Researcher: How can an antibody grip a surface where strands, with both backbone and greasy side chains to satisfy, run beside charged loops? The target is the putative mRNA interferase YoeB from Gammaproteobacteria: MRSISFINDSWHDYVTLEATDKKRHKKLNGIIKEMLRSDEPSQGTGQPEALKHEYSGCYSRHLSKKERLIYRFDDECIYIVSISGHYGDH

The starting Fv, numbered sequentially along each chain, is: VH: EVQLVQSGGGLVKPGGSLRLSCAASGITLSNKRMSWVRQAPGKGLEWVSVISRRGKTYYADSVKGRFTISRDNSKNTLYLQMNSLRAEDTAVYYCARDEQTSHSGPRIEYWGQGTLVTVSS VL: DIQMTQSPSSLSASVGDRVTITCRASQSIIAFLNWYQQKPGKAPKLLIYAASSLQSGVPSRFSGSGSETEFTLTISSLHPDDFATYYCQQTFQSPSYTFGQGTKVEIK

The two are predicted to dock like this:
């Protein structure tokens, strides 16, 4: 089973999300549990999509209609890059 | 206290073999990501090999097929078996343990002291 | 294959100087970049991880910045202990976490 790591601002955002948007926090936790049980984190719920350009090597999944989870993974870890869907702002 | 203590270097002729050892204390090596990184005299750091937490092994193209990384959990020791050695393999070899936390990406926090390997006629 | 290019290859500086070293990646690595210090005959020492996070026990005169393809290590006021070679390392593309070629900081 892979471990999980929140990169830079994503940990603070995750903690903040629990207090400010309980529905999105619950969705994110469900996706994380799914990814940790899966051999293929590139597939699953939330319409996973391989990203391009400055996020090449990462994937996105829907947390809501307009909010995205940005993540990457290797054979040992899943890395949470962003939970706001705002690329380049951080 | 975490220590990585290396041994097994020396002088060898081209085509020869050596096995490097990296004994850990203060931590276990089982289910840990471990790396070998080398540095030719006067040159920069070069990644050589890694064994993942799950036991998968990976190699730089320059050593693939000639080098084998392994670990012995009962001895808490990482190995690098080096066969068909060439002059360009001459370097100080470091064993390294990657650290990764729930709040950060991967990084090499623990390094062995380095072992010199010289491949010369 | 992610190439890491450091500049300059070497520099000369005096105690008290502000020193800036850059590292460029051949593709975006987001913030998956580490900085190491190495003195002759010694193993490397981690200074900065995740582009800007200071490793425990490292003096606050060291700082890291940048994202995507361009990263900077800054020493705000150079100390005698800081004359060393510095390496960046990308940790985005597994399993081969490649290093820059190094920047040697020498006494002027």
């Amino acid at each position: 089973m892979r471990s999980i790591s929140f990169i830079n601002d994503s940990w603070h955002d995750y903690v903040t999300l629990e207090a400010t948007d309980k529905k999105r926090h619950k969705k994110l936790n469900g996706i994380i549990k799914e990814m940790l049980r899966s051999d293929e984190p590139s597939q699953g719920t939330g319409q996973p999509e391989a990203l391009k350009h400055e996020y090449s090597g990462c994937y996105s999944r829907h947390l809501s209609k307009k909010e995205r989870l940005i993540y990457r993974f290797d054979d040992e870890c899943i890395y949470i890059v962003s939970i706001s869907g705002h690329y380049g702002d951080h | 206290e975490v220590q990585l203590v290396q041994s097994g270097g020396g002088l060898v002729k081209p085509g020869g073999s050596l096995r490097l050892s990296c004994a850990a204390s203060g931590i276990t090596l089982s289910n840990k990501r471990m790396s070998w990184v080398r540095q030719a005299p006067g040159k920069g750091l070069e990644w050589v090999s890694v064994i993942s937490r799950r036991g998968k092994t990976y190699y730089a193209d320059s050593v693939k097929g000639r080098f084998t990384i392994s670990r012995d959990n009962s001895k808490n020791t990482l190995y690098l078996q080096m066969n068909s050695l060439r002059a360009e393999d001459t370097a100080v070899y470091y064993c390294a343990r990657d650290e990764q936390t729930s709040h950060s990406g991967p990084r090499i926090e623990y390094w062995g002291q380095g072992t010199l390997v010289t491949v010369s006629s | 294959d992610i190439q890491m290019t450091q500049s300059p290859s070497s520099l000369s500086a005096s105690v008290g100087d502000r020193v800036t070293i850059t590292c460029r990646a051949s593709q975006s690595i987001i913030a998956f970049l580490n900085w190491y210090q190495q003195k002759p005959g010694k193993a490397p020492k981690l200074l900065i991880y995740a582009a800007s996070s200071l490793q425990s026990g490292v003096p606050s005169r060291f700082s890291g910045s940048g994202s995507e393809t361009e990263f900077t290590l800054t020493i705000s006021s150079l100390h005698p202990d800081d004359f060393a070679t510095y390496y960046c390392q990308q940790t985005f593309q597994s399993p081969s976490y490649t290093f820059g070629q190094g920047t040697k900081v020498e006494i002027k």

Modeller: All structures and binding effects here are model predictions, not experimental findings. The starting Fv has no reliable pose.

Researcher: What about VH Arg54 to Tyr with VL Ile30 to Thr?

Modeller: Predicted affinity falls. These CDR-H2 and CDR-L1 swaps leave the pose uncertain, so contacts offer no explanation.

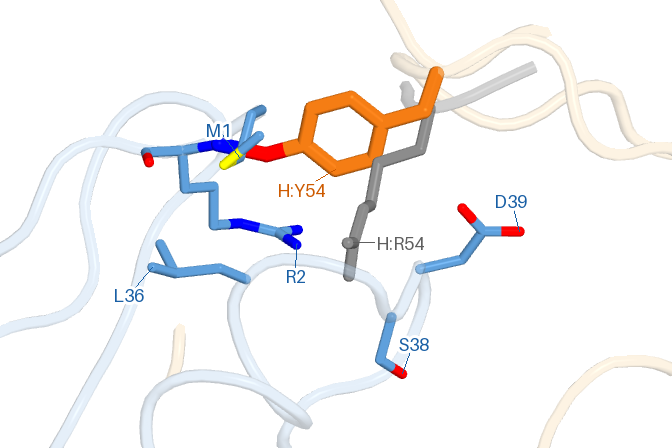
VH Arg54 to Tyr near target Arg2 and Asp39, with the old binder laid onto the new pose, old side chain gray, new orange and target blue. The close-ups each come from a single predicted structure, whose polar contacts are dashed; the text counts only contacts that most of the models share.

Researcher: And VL Ser28 to Lys, Ala31 to Asn and Phe92 to Tyr?

Modeller: A predicted gain, making this the running best. A pose emerges: in CDR-L1, Lys28 rests against target Glu54 and Asn31 hydrogen-bonds to target Asn8. In CDR-L3, Tyr92 bonds to the target's Ser56 backbone, presumably through its new hydroxyl, while packing against and backbone-bonding to target Arg72. Any of the three may contribute.

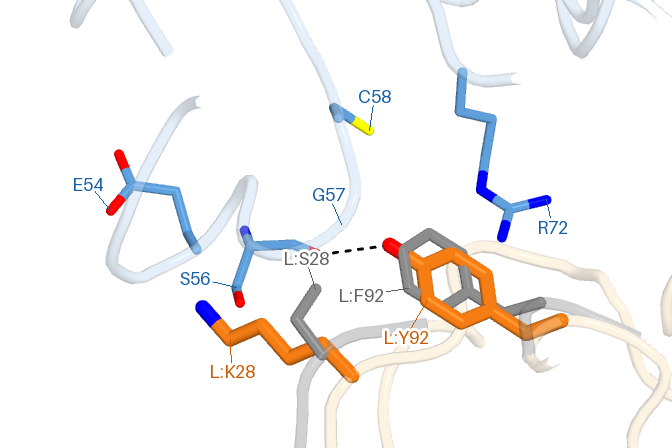
VL Phe92 to Tyr and Ser28 to Lys, with target Glu54, Ser56 and Arg72.

Researcher: VH Leu29 to Phe and Arg54 to Asn?

Modeller: The variant ranks higher, and both swaps stay. Position 29, in CDR-H1, has no stable contact either way. Asn54 removes a positive charge near target Arg2, but sacrifices salt bridges to target Asp39 and Asp75, so the contacts don't clearly explain the result.

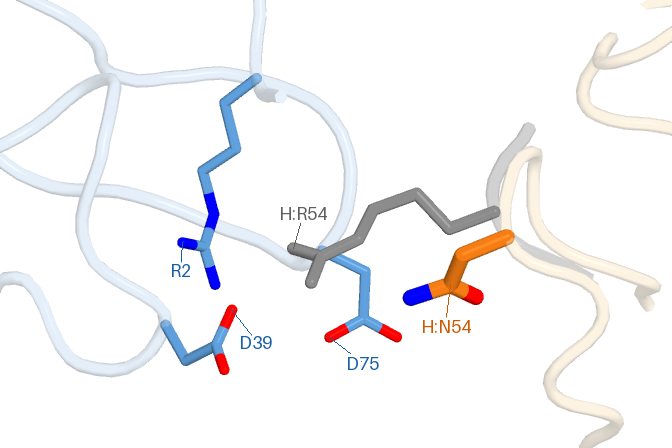
VH Arg54 to Asn, with target Arg2, Asp39 and Asp75.

Researcher: What of VH Ser102 to Ala with VL Tyr92 to Lys?

Modeller: A large predicted loss, and the pose becomes unreliable. Ser102, in CDR-H3, had backbone bonds to target strand residues Ser5 and Phe6, which alanine could in principle keep. I suspect Lys92, which replaces a ring with a positive charge beside target Arg72.

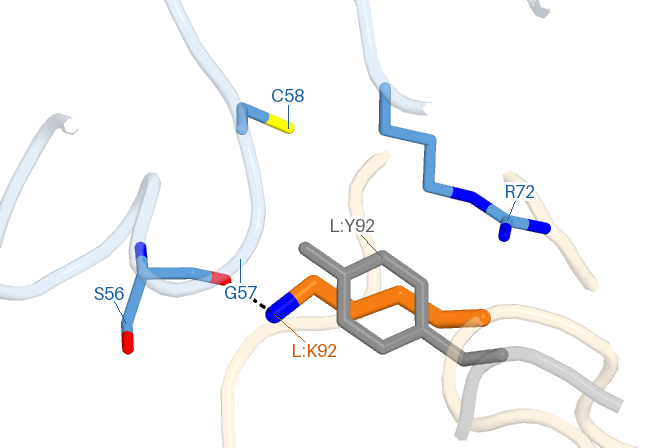
VL Tyr92 to Lys, with target Ser56 and Arg72.

Researcher: VL Phe32 to Tyr, Tyr92 to Asn and Ser94 to Thr?

Modeller: Predicted affinity falls sharply, again without a dependable pose. Phe32 lay against target Ile7, Arg72 and Tyr79, where a hydroxyl may not fit, and Asn92 probably cannot replace tyrosine's packing. Ser94 only grazed target Asp74.

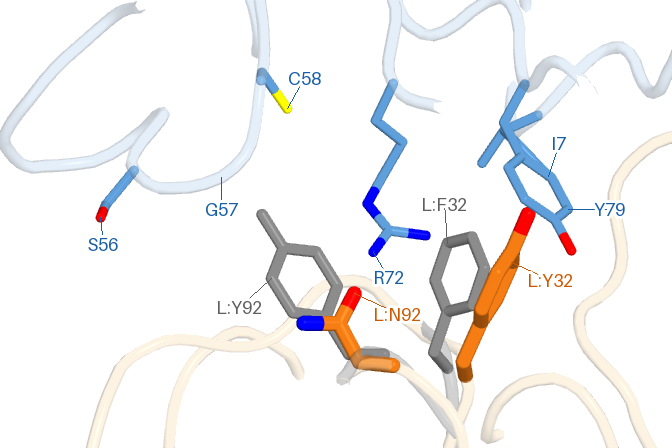
VL Phe32 to Tyr and Tyr92 to Asn, laid onto the earlier pose, with target Ile7, Ser56, Arg72 and Tyr79.

Researcher: VH Arg53 to Ser with Asn54 to Arg?

Modeller: This is superior by the score and becomes the running best. Ser53 trades a salt bridge with target Glu76 for a side-chain hydrogen bond. Arg54 again pairs with target Asp39, despite nearby Arg2, and VH Ser52 now touches target Asp75. A small residue at 53 may let CDR-H2 sit closer.

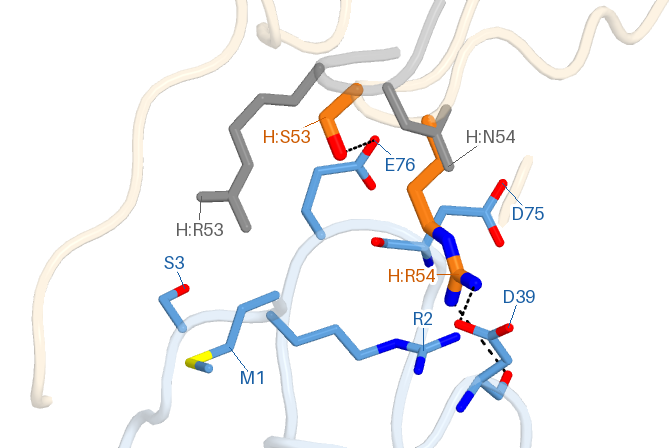
VH Arg53 to Ser and Asn54 to Arg, with target Arg2, Asp39, Asp75 and Glu76.

Researcher: VH Ser53 to Lys and Lys56 to Asn?

Modeller: The pair is predicted to be very harmful. Asn56 gains a hydrogen bond to target Asp75, but Lys53 loses serine's side-chain bond to Glu76 without forming a salt bridge. VL Asn31 also lets go of target Asn8.

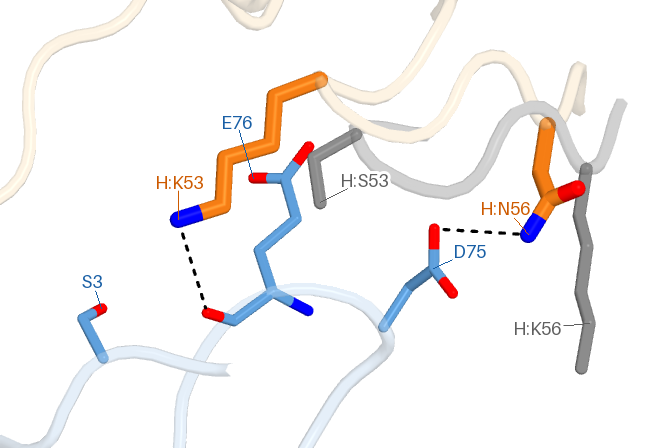
VH Ser53 to Lys and Lys56 to Asn, with target Asp75 and Glu76.

Researcher: VH Met34 to Val and Thr101 to Ser, plus VL Thr91 to Val?

Modeller: Predicted affinity rises, and all three carry forward. Position 101 keeps its backbone bond to target Ser5, and the others make no lasting contact, so the interface doesn't reveal why.

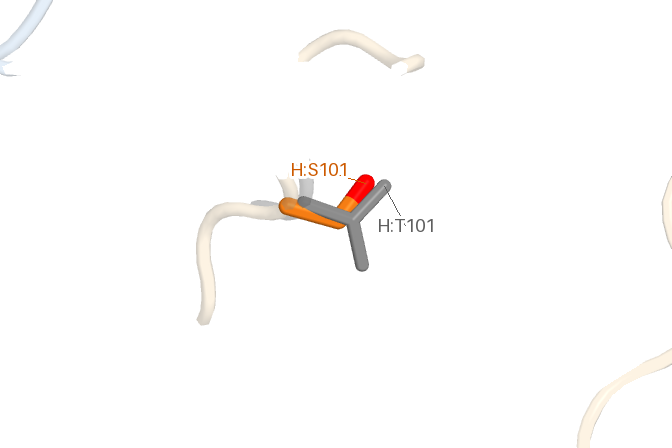
VH Thr101 to Ser, with no target residue close enough to draw.

Researcher: VH Ser52 to Asn, Ser53 to Asn and His103 to Phe?

Modeller: That ranks far lower. Asn52 still bonds to target Asp75, but Asn53 exchanges serine's bonds to the Asp75 backbone and Glu76 for one to target Ser3, keeping its own backbone bond. Phe103 packs against target Trp11 instead of bonding to Ser5. New salt bridges appear, yet VH Gln100 and VL Tyr97 lose their bonds to target Tyr79 and Asp74, suggesting a shifted fit.

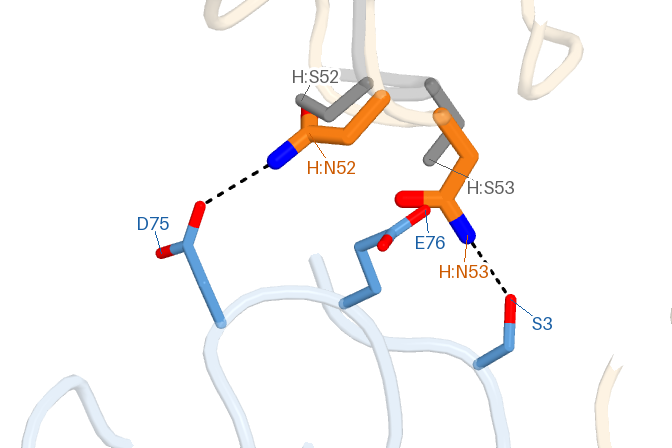
VH Ser52 and Ser53 to Asn, with the old binder laid onto the new pose, near target Ser3, Asp75 and Glu76.

Researcher: VH Ser52 to Ala and Lys56 to Gly?

Modeller: It is much inferior by the score. Ala52 has no hydroxyl to bond with target Asp75, and VH Ser53 loses its bond to that residue's backbone. Lys56 only brushed Asp75, though glycine might loosen the loop.

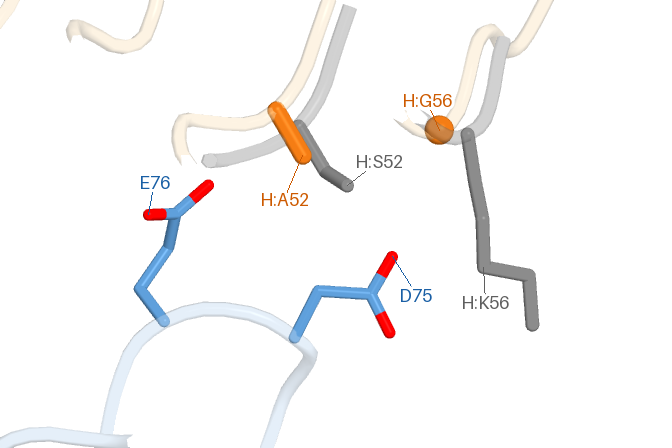
VH Ser52 to Ala and Lys56 to Gly, with target Asp75 and Glu76.

Researcher: VH Ser53 to Arg with VL Tyr92 to Trp?

Modeller: Predicted affinity falls steeply. Arg53 forms a salt bridge with target Glu76 but gives up serine's bonds to that side chain and the Asp75 backbone. Trp92 still packs against target Arg72 but loses the Ser56 bond. Extra salt bridges to Asp75 don't appear to compensate.

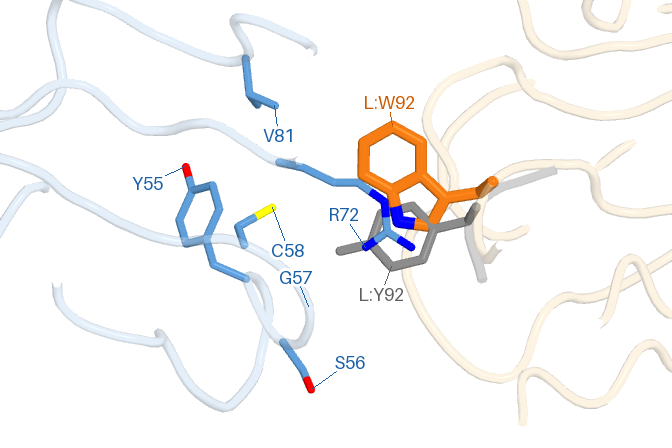
VL Tyr92 to Trp, with target Ser56, Cys58 and Arg72.

Researcher: VH Pro106 to Met, with VL Lys28 to Ile and Ile30 to Trp?

Modeller: A heavy predicted loss. Ile28 cannot keep lysine's salt bridge to target Glu54, and bulky Trp30 contacts target Tyr55 instead of Val81. Met106 reaches target Glu76, where proline skimmed Tyr79, but VH Gln100 and Ser101 lose their bonds to the target's strands.

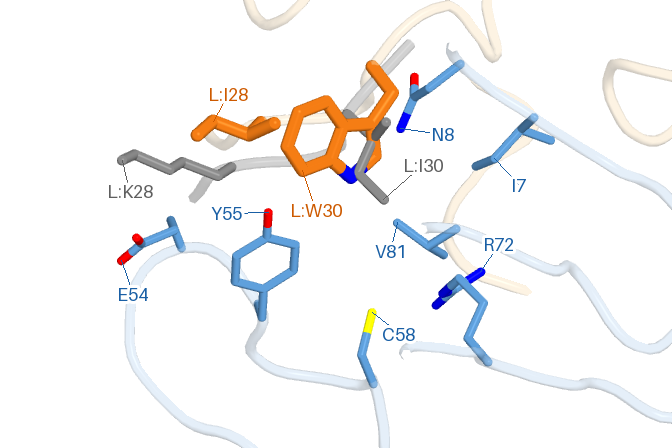
VL Ile30 to Trp and Lys28 to Ile, with target Glu54, Tyr55 and Val81.

Researcher: VH Ser104 to Arg and Gly105 to Thr?

Modeller: This ranks lower. Both positions keep their contacts, 104 with target Ser5 and 105 lightly with Ile7 and Tyr79. However, VH Ser101 and Ser102 lose backbone bonds to target Ser5 and Phe6, so larger side chains may distort CDR-H3.

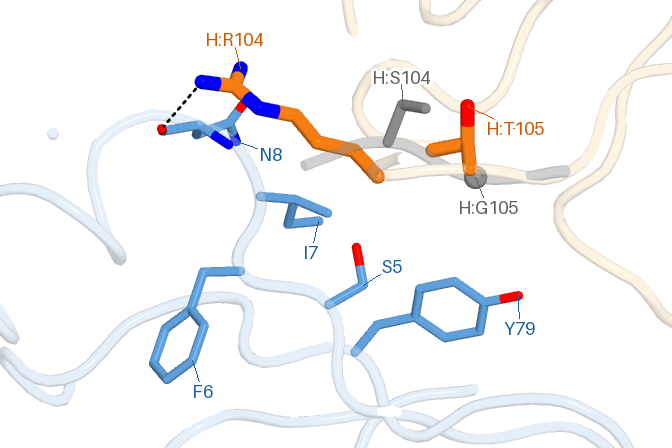
VH Ser104 to Arg and Gly105 to Thr, with target Ser5, Phe6, Ile7 and Tyr79.

Researcher: VH Arg107 to Tyr with VL Ser53 to Thr?

Modeller: Together they are predicted to be helpful, giving a new running best. Neither position, in CDR-H3 and CDR-L2 respectively, holds a contact before or after, so the cause is unclear.

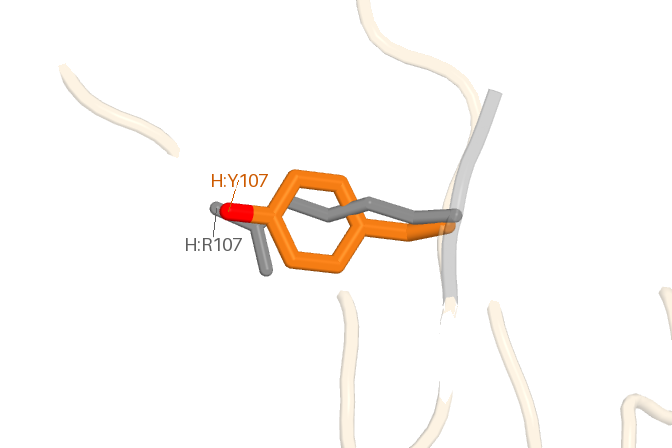
VH Arg107 to Tyr, with no target residue near enough to show.

Researcher: VH Arg54 to Pro and Ser104 to Trp, with VL Tyr92 to Val?

Modeller: The variant ranks far lower and has no trustworthy pose. Proline cannot form the salt bridge to target Asp39, tryptophan may crowd the bond to target Ser5, and valine lacks the ring and hydroxyl that met target Arg72 and Ser56.

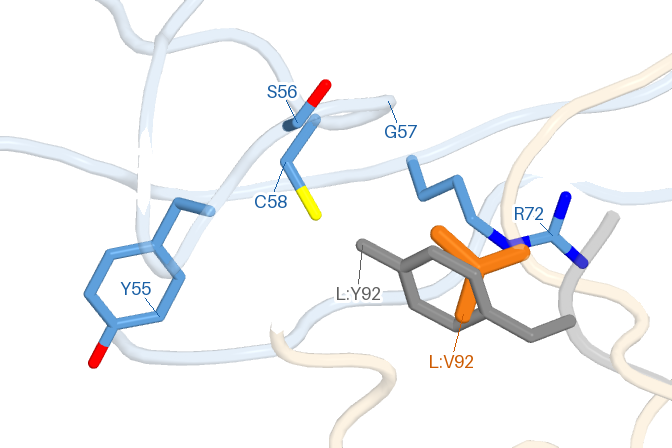
VL Tyr92 to Val, with target Ser56 and Arg72.

Researcher: Which design is best overall?

Modeller: The one that added VH Tyr107 and VL Thr53. It ranks far above the start, with a confidently predicted interface: VH: EVQLVQSGGGLVKPGGSLRLSCAASGITFSNKRVSWVRQAPGKGLEWVSVISSRGKTYYADSVKGRFTISRDNSKNTLYLQMNSLRAEDTAVYYCARDEQSSHSGPYIEYWGQGTLVTVSS VL: DIQMTQSPSSLSASVGDRVTITCRASQKIINFLNWYQQKPGKAPKLLIYAASTLQSGVPSRFSGSGSETEFTLTISSLHPDDFATYYCQQVYQSPSYTFGQGTKVEIK

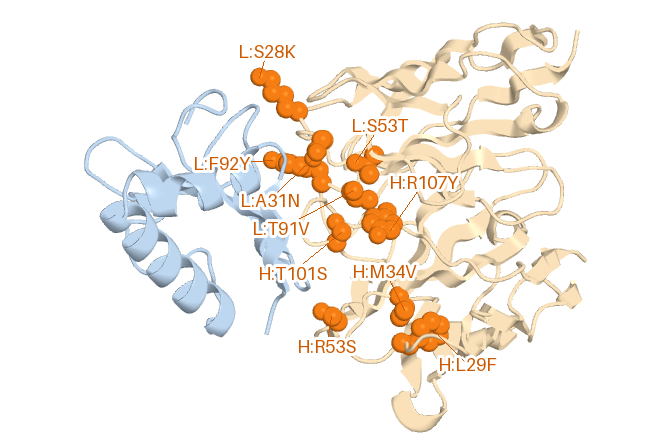
The final complex, target pale blue and binder pale orange, with side chains that differ from the start as orange spheres.

Researcher: What does this target want from a binder?

Modeller: The predictions favor small hydroxyls at VH 52 and 53 for target Asp75 and Glu76, with VH Arg54 reaching Asp39. They favor VH 102 to 104 backbone-bonded along target Ser5 and Phe6, and VH Gln100 bonded to Tyr79. On VL, they favor Tyr92 against target Ser56 and Arg72, hydrophobic Ile30 and Phe32 against Val81 and Ile7, Lys28 for Glu54, and Asn31 for Asn8.

Because swaps came in groups, single-position lessons are inferences. Still, the predictions argue against replacing VL Tyr92, enlarging VH Ser53, adding bulk at the CDR-H3 tip, or trading fitted hydrogen bonds for extra salt bridges.